A tryptophan on a surface loop is the most distinctive residue of this site on flavodoxin from Lactobacillaceae. Around it lie other loop residues, including an isoleucine and a methionine, with arginines nearby. The binder is a helical miniprotein of 84 residues. Every structure and change in binding described here is a computer prediction, not an experimental observation.

Target sequence: MKVAVRYYSKSGSTKKLADAVAEAVDTKAYSVDTPITEPVDLLFIGGAPYIASQLDKHLRDFIHTLSYEQVKQIAVFSTSNWKMSIEPQTKRALRDDRIKIVDRGYMGRGALGVINESHPNAAECAAAAAYAKATVAKLAR

Starting binder sequence: QAYEYYYRAEKPKYSDKELAVLERVAAAFDGNPDAAEDFLTQQGEKNPISARLGDEYREYRRRGDRERARKVALAALMYGLLHN

This is the structural model for those sequences.
Amino acid sequence: MKVAVRYYSKSGSTKKLADAVAEAVDTKAYSVDTPITEPVDLLFIGGAPYIASQLDKHLRDFIHTLSYEQVKQIAVFSTSNWKMSIEPQTKRALRDDRIKIVDRGYMGRGALGVINESHPNAAECAAAAAYAKATVAKLAR
Amino acid sequence: QAYEYYYRAEKPKYSDKELAVLERVAAAFDGNPDAAEDFLTQQGEKNPISARLGDEYREYRRRGDRERARKVALAALMYGLLHN
């Protein structure tokens, strides 16, 4: 199974999860500035939902350009104070409806100003890694 | 009304700075209905209190009671941070 990991992160919170996810599935995480040039079976996408707003434009534009020929399925992960998934926003940004989003994804906490400044923590990174391994194992069967 | 109970119960648990952040988020839902719906749906999946608050928000929005809808949103934000 070919797997890639892409993220967008202003503060570095989502990058921490992305690095843990990538390590768990034996690849390297890149920001969305790195295009998908080799087809993959599964793309992990990470971002912050920015509650009461849209996904960051960098992430939205990356998702909008994806085609089924590049990516068969998407699994999402996120940082949010309310443990919100980016799955609905990712679905709305996708142009190609043949690309399926596996589930709600991994949802970790992230900072919002003075709230939750110490997140994501090591336990959350380990949980994201476990989610990534389980997702790959599930889809490989 | 469930939101009045949870609004009053949760508000003292937050500093003025934290409440200011949460109030800005609640107000922003007025101009971003997709974000409000995403939030309320996902919080409701986590907790039946959050689901009830979501239902109350939707009802006040339907009636055009923007002021109460915003207070319900704030109650849901405060409750969700500590209990979800």

Each step mutates the parent, meaning the best design so far, and is compared with it. Mutated residues always belong to the binder, and the residues they touch belong to the target, whose central tryptophan is Trp82.

## Step 1: Val25Met and Gln42Ser

Val25, in the binder's second helix, packs against Ile51. Gln42, in the third, lies against Met84, Ser85 and Arg104 and hydrogen-bonds to the Ser85 backbone. The double mutant ranks lower and is dropped. Met25 extends to Trp82 and Leu112, but Ser42 keeps only Met84. Serine may be too small here, though either mutation could be responsible.

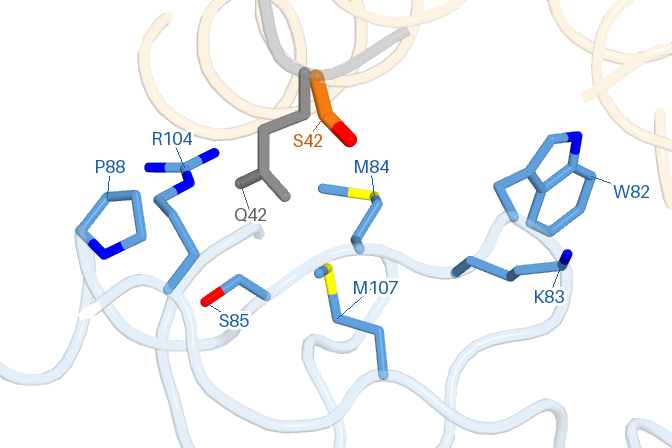
Gln42Ser near Met84, Ser85 and Arg104, with the old side chain gray, the new one orange and target residues blue. Throughout, dashed lines are the polar contacts of just the one model drawn; the discussion ignores those that don't recur across predictions.

## Step 2: Gln42Phe

The same glutamine, with its bond to Ser85, now becomes an aromatic residue. Predicted binding is far weaker. Phe42 touches Met84 and Arg104 but not Ser85, and the binder's Lys46 and Asn84 lose contacts with Lys83. The rigid ring probably disturbs how the helix sits against this loop.

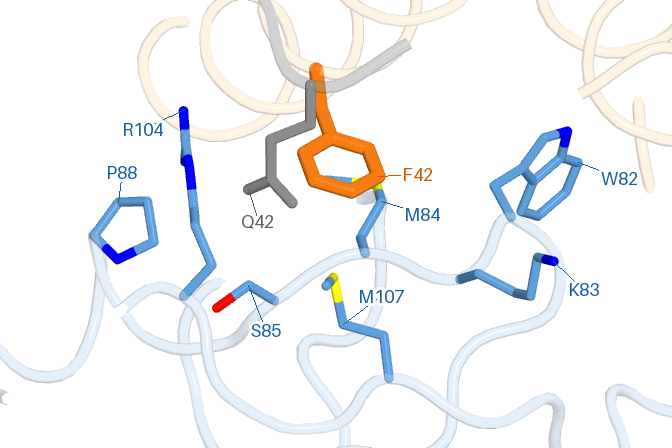
Gln42Phe with target residues Lys83, Met84, Ser85 and Arg104.

## Step 3: Asp34Arg and Leu81Gln

Asp34, in the third helix, rests against Arg92, while Leu81, in the fifth, touches Asn81, Trp82 and Ile115. The ranking hardly moves, and the parent stays. Arg34 brings a like charge close to Arg92. Gln81 keeps Ile115 and bonds through its backbone to Arg109. Both changes may be tolerated, or their effects may cancel.

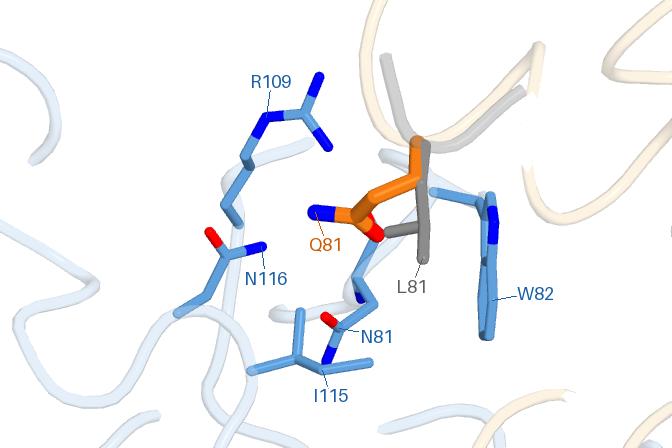
Leu81Gln among target residues Asn81, Trp82, Arg109 and Ile115.

## Step 4: Asp34Glu

The aspartate beside Arg92 is lengthened by one carbon. This design ranks level with the parent and is not kept. Glu34 forms a salt bridge with Arg92, but such pairs often contribute little at a protein surface, where water competes for both charges.

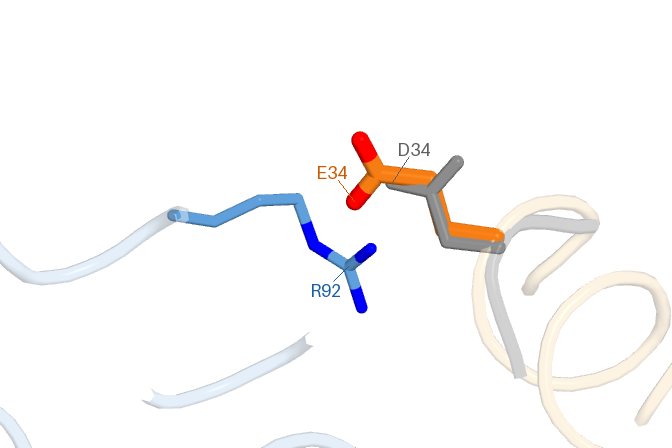
Asp34Glu beside the target's Arg92.

## Step 5: Leu22Met and Val25Glu

Both positions lie in the second helix, Leu22 against Trp82 and Val25 against Ile51. The pair is predicted to bind more tightly and becomes the parent. Met22 stays on Trp82, while Glu25 hydrogen-bonds to the Ile51 backbone and touches Leu112. Glutamate may suit a spot that offers both a backbone partner and a nonpolar surface for its carbons, but the credit cannot be divided between the mutations.

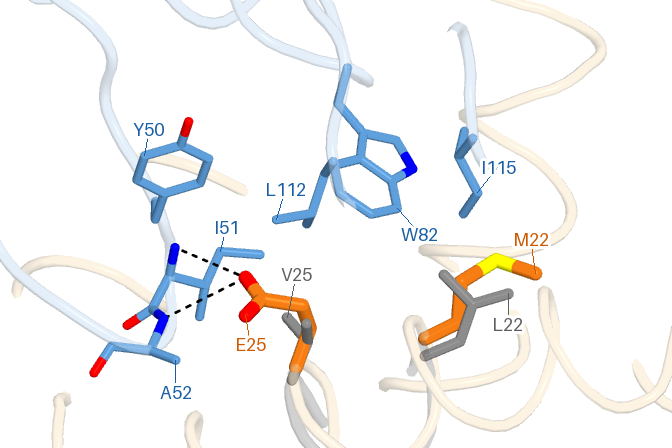
Val25Glu and Leu22Met with target residues Ile51, Trp82 and Leu112.

## Step 6: Gln43Arg and Leu77Phe

Gln43, in the third helix, hydrogen-bonds to the backbone of Trp82. Leu77, in the fifth, packs on that tryptophan and bonds to it through its own backbone. The result ranks lower. Phe77 preserves both interactions, whereas Arg43 only grazes Trp82. The missing bond could matter, as could the extra bulk at 77.

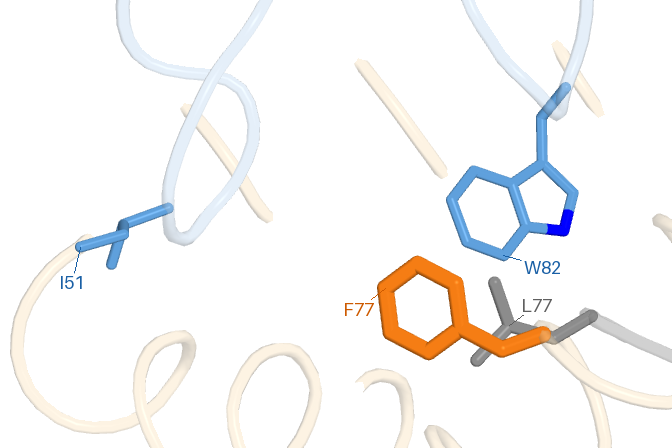
Leu77Phe next to the target's Ile51 and Trp82.

## Step 7: Glu18Asp and Glu45Asp

Glu18, in the second helix, touches Ile115, and Glu45, in the third, forms a salt bridge with Arg104. Shortening both weakens predicted binding. Asp18 still meets Ile115, but Asp45 scarcely reaches Arg104. Lost reach is a plausible cause, and aspartate also favors helices less than glutamate does.

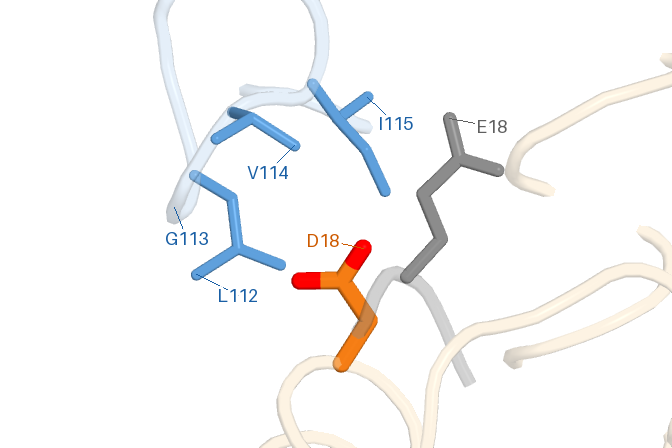
Glu18Asp near target residues Leu112, Val114 and Ile115.

## Step 8: Gln42Trp and Leu77Val

In this parent, Gln42 bonds to the Ser85 backbone and touches Arg104, and Leu77 lies on Trp82. The design ranks far lower. Trp42 spreads over Lys83, Met84, Arg104 and Met107 and bonds to the Lys83 backbone, while Val77 keeps Trp82 and adds Ile51. As with phenylalanine, a large ring at 42 may fit poorly however much it touches.

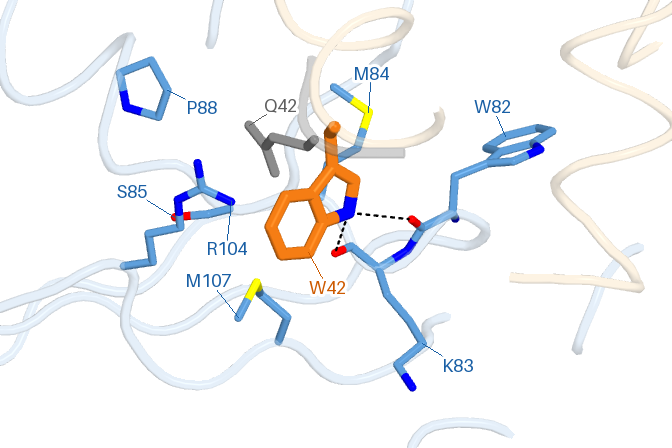
Gln42Trp among target residues Lys83, Met84, Arg104 and Met107.

## Step 9: Asp38Tyr and Gln43Leu

Asp38, in the third helix, touches Pro88 and pairs with Arg92, while Gln43 bonds to the Trp82 backbone. Replacing them gives much weaker predicted binding. Tyr38 contacts Pro49, Met84, Pro88 and Gln89 and bonds to the Ser85 backbone, and Leu43 packs on Trp82 and Met84. These additions apparently cannot make up for the lost salt bridge, the lost bond to Trp82, or both.

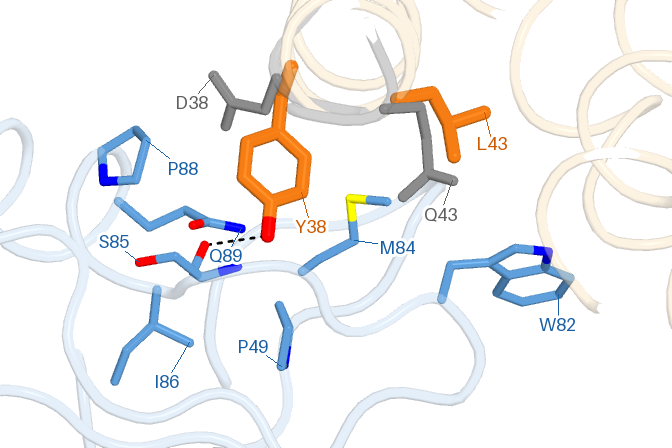
Asp38Tyr and Gln43Leu with target residues Trp82, Met84, Ser85 and Pro88.

## Step 10: Glu25Gln and Lys46Glu

Glu25 bonds to the Ile51 backbone and touches Leu112. Lys46, in the third helix, only brushes Trp82, Lys83 and Met107. The mutant falls below the parent in rank. Gln25 merely packs on Ile51, and Glu46 has no stable contact. Either change could explain this, since the glutamine forms no backbone bond and glutamate cannot donate one as lysine can.

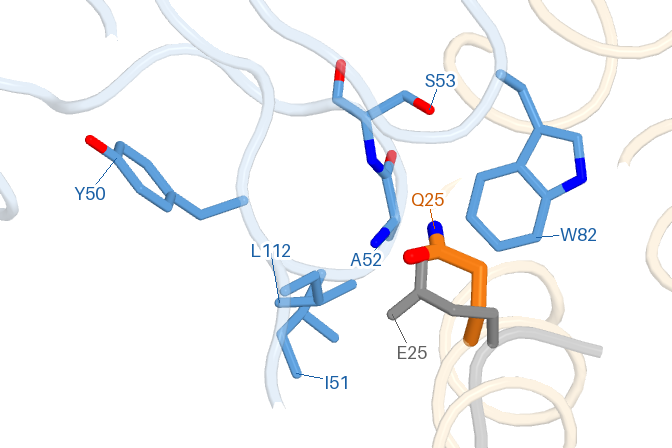
Glu25Gln near the target's Ile51, Trp82 and Leu112.

## Step 11: Ala28Ile and Gln42Leu

Ala28, in the second helix, sits against Ile51 and Ala52, and Gln42 against Ser85 and Arg104. This pair is predicted to bind worse. Ile28 touches only Ala52, and the binder's Glu25 loses its bond to Ile51, hinting at crowding. Leu42 packs on Met84, Ser85 and Arg104 without a hydrogen bond, and its share in the outcome is unknown.

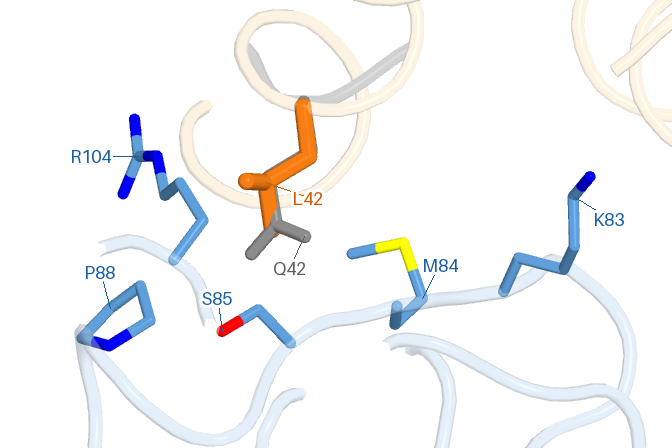
Gln42Leu with target residues Met84, Ser85 and Arg104.

## Step 12: Leu77Val

The leucine on Trp82 is now changed alone. The design ranks lower. Val77 keeps the packing and backbone bond and adds Ile51, although the binder's Ala28 and Ala35 lose Ile51. Valine may fill the space less well or strain the helix. The drop is smaller than in step 8, suggesting that Trp42 carried a cost of its own.

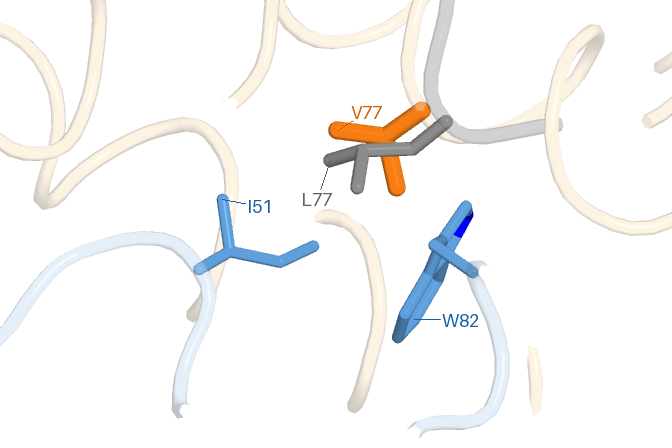
Leu77Val beside the target's Ile51 and Trp82.

## Step 13: Glu18Thr and Gln42Ser

Glu18 rests on Ile115, and Gln42 spans Ser85 and Arg104. Predicted binding weakens with these substitutions. Thr18 retains Ile115, but Ser42 makes only faint contact with Lys83 and Met84. Serine again seems to leave position 42 underfilled, though it is never tested alone.

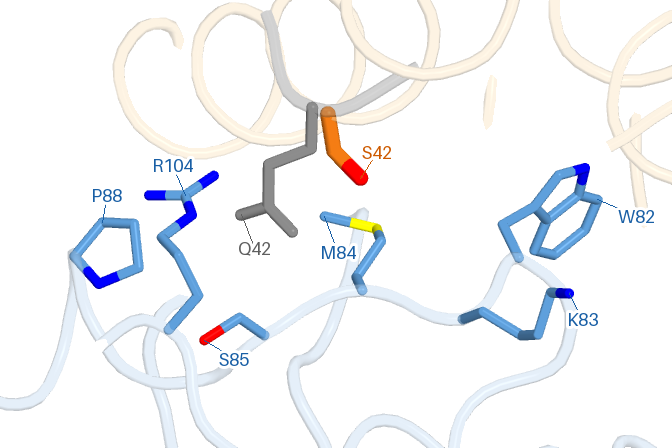
Gln42Ser near target residues Lys83, Met84, Ser85 and Arg104.

## Step 14: Ala36Met

Ala36, in the third helix, has no lasting contact with the target. The methionine version ranks lower. Met36 hardly reaches Ile51, while the binder's Glu25, Ala28 and Ala35 lose interactions with that residue. The effect is probably indirect, perhaps through altered packing within the binder.

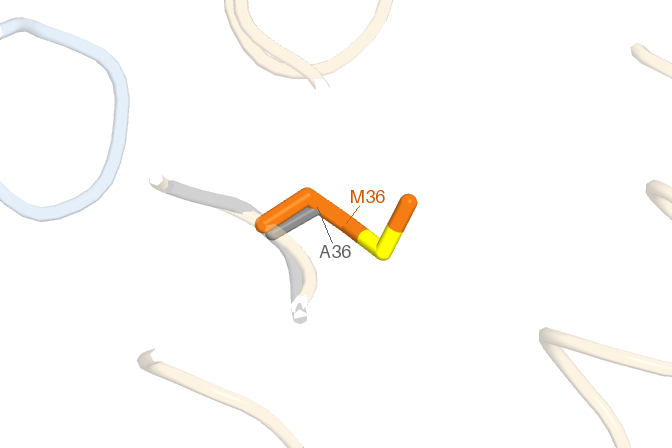
Ala36Met, with no target residue close enough to be drawn.

## Step 15: Phe39Ala and Gly80Lys

Phe39, in the third helix, packs against Ile51, Trp82 and Met84. Gly80, in the fifth, just skims Trp82. The design ranks far lower, and no reliable bound arrangement is predicted, so new contacts cannot be assigned. Removing the ring may hollow out the hydrophobic center, and a lysine may not fit where glycine sat.

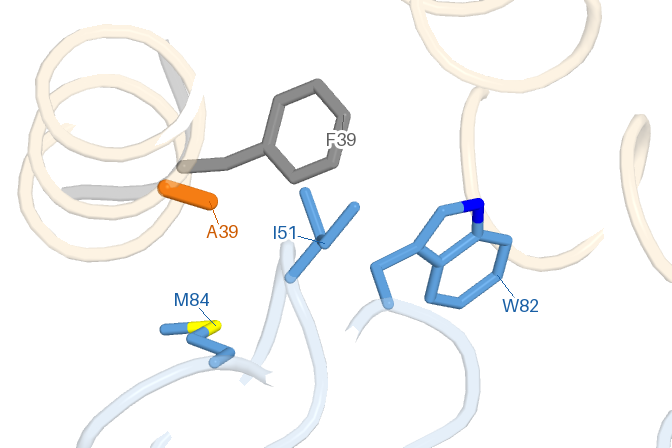
Phe39Ala with target residues Ile51, Trp82 and Met84.

## Step 16: Ala28Ile and Asn32Lys

Ala28 packs on Ile51 and Ala52, which Asn32, in the following binder loop, touches only lightly. The combination is predicted to bind more weakly. Lys32 packs on Ala52 and bonds to its backbone, but Ile28 again loses Ile51, as does the bond from the binder's Glu25. The repeated pattern suggests that isoleucine is too bulky at 28.

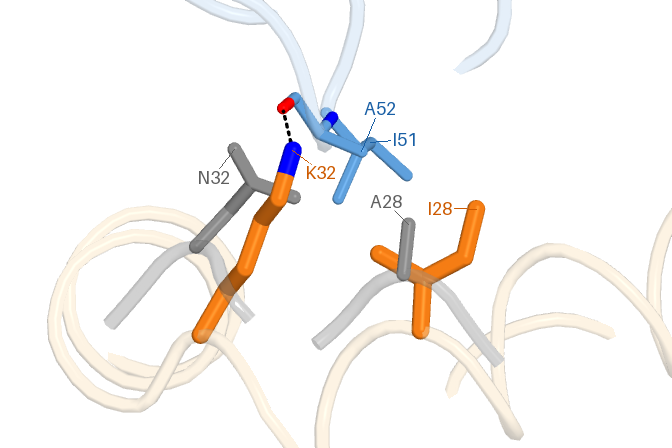
Ala28Ile and Asn32Lys beside the target's Ile51 and Ala52.

## Step 17: Asp34Glu and Gln42Val

Here Asp34 is barely in contact with Arg92, and Gln42 still bonds to Ser85 and touches Arg104. The design ranks higher and takes over as parent. Glu34 forms a salt bridge with Arg92, and Val42 packs on Met84. The hydrogen bond at 42 is gone, as is that of the binder's Glu25, so neither appears essential. Because Asp34Glu made no difference in step 4, a compact fit by valine may be the reason, but that earlier parent was different and the contacts do not settle it.

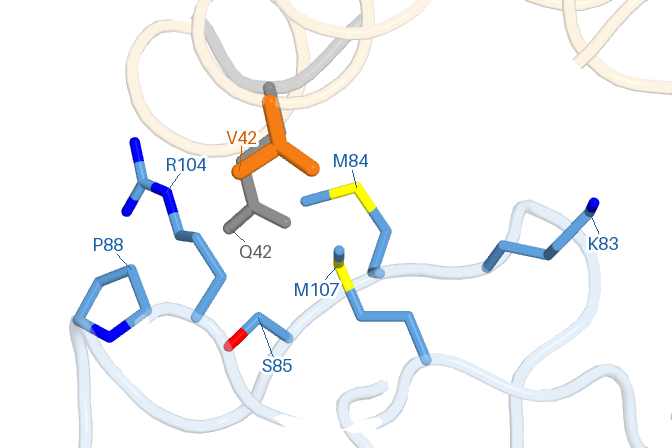
Gln42Val among target residues Met84, Ser85 and Arg104.

## Step 18: Gln43Lys and Lys46Glu

Gln43 bonds to the Trp82 backbone, and Lys46 now packs on Lys83 and bonds to its backbone. The mutant is predicted to bind far worse. Lys43 keeps the bond to Trp82, but Glu46 makes no stable contact, and the binder's Asn84 also loses its bond to Lys83. A weakened hold on Lys83 is a likely cause, although the new charge at 43 may contribute.

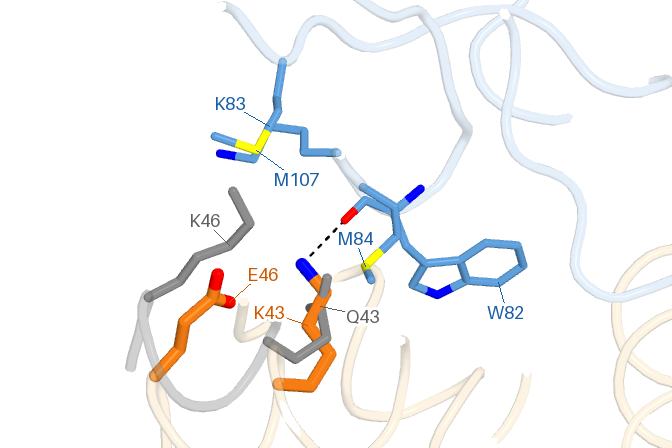
Gln43Lys and Lys46Glu with target residues Trp82, Lys83 and Met107.

## Step 19: Ala35Ser

Ala35, in the third helix, makes only slight contact with Ile51. Adding a hydroxyl improves predicted binding, and the mutation is kept. Ser35 packs on Ile51 and hydrogen-bonds to its backbone. It probably helps by satisfying an available backbone group with very little added bulk.

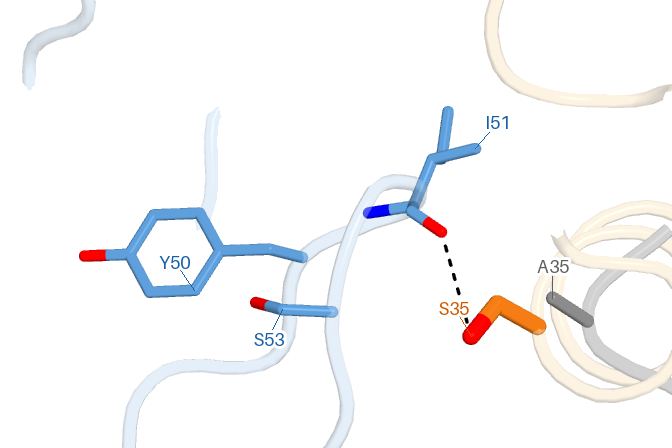
Ala35Ser near the target's Tyr50, Ile51 and Ser53.

## The resulting design

The best design carries Leu22Met, Val25Glu, Asp34Glu, Ala35Ser and Gln42Val. It ranks far above the start, and its interface is predicted with confidence.

Final binder sequence: QAYEYYYRAEKPKYSDKELAVMEREAAAFDGNPESAEDFLTVQGEKNPISARLGDEYREYRRRGDRERARKVALAALMYGLLHN

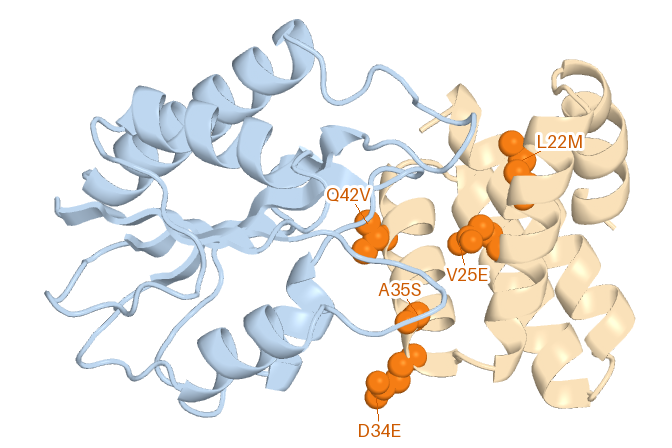
The whole final complex, with the target pale blue, the binder pale orange and side chains that differ from the start as orange spheres.

## What the target wants

The predictions favor a hydrophobic center around the target's Trp82, Ile51 and Met84, supplied by the binder's Phe39, Leu77 and Met22. Leucine is preferred to valine at 77. Beside this center, the binder's Val21 and Glu25 cover the target's Leu112.

Around the center, the favored designs bond to the target's backbone, with Ser35 reaching Ile51, Gln43 reaching Trp82 and Lys46 reaching Lys83. They keep acids at binder positions 38 and 45, opposite Arg92 and Arg104, while the charge at 34 seems to matter less. Of these, only Ser35 is supported by a single mutation that improves the ranking.

At binder position 42, the predictions favor compact valine, paired here with Glu34, and weigh heavily against aromatic rings. They also disfavor methionine at 36 and designs with isoleucine at 28, serine or leucine at 42, or glutamate at 46. On this surface, side chains that fit closely tend to fare better than large ones that simply touch more.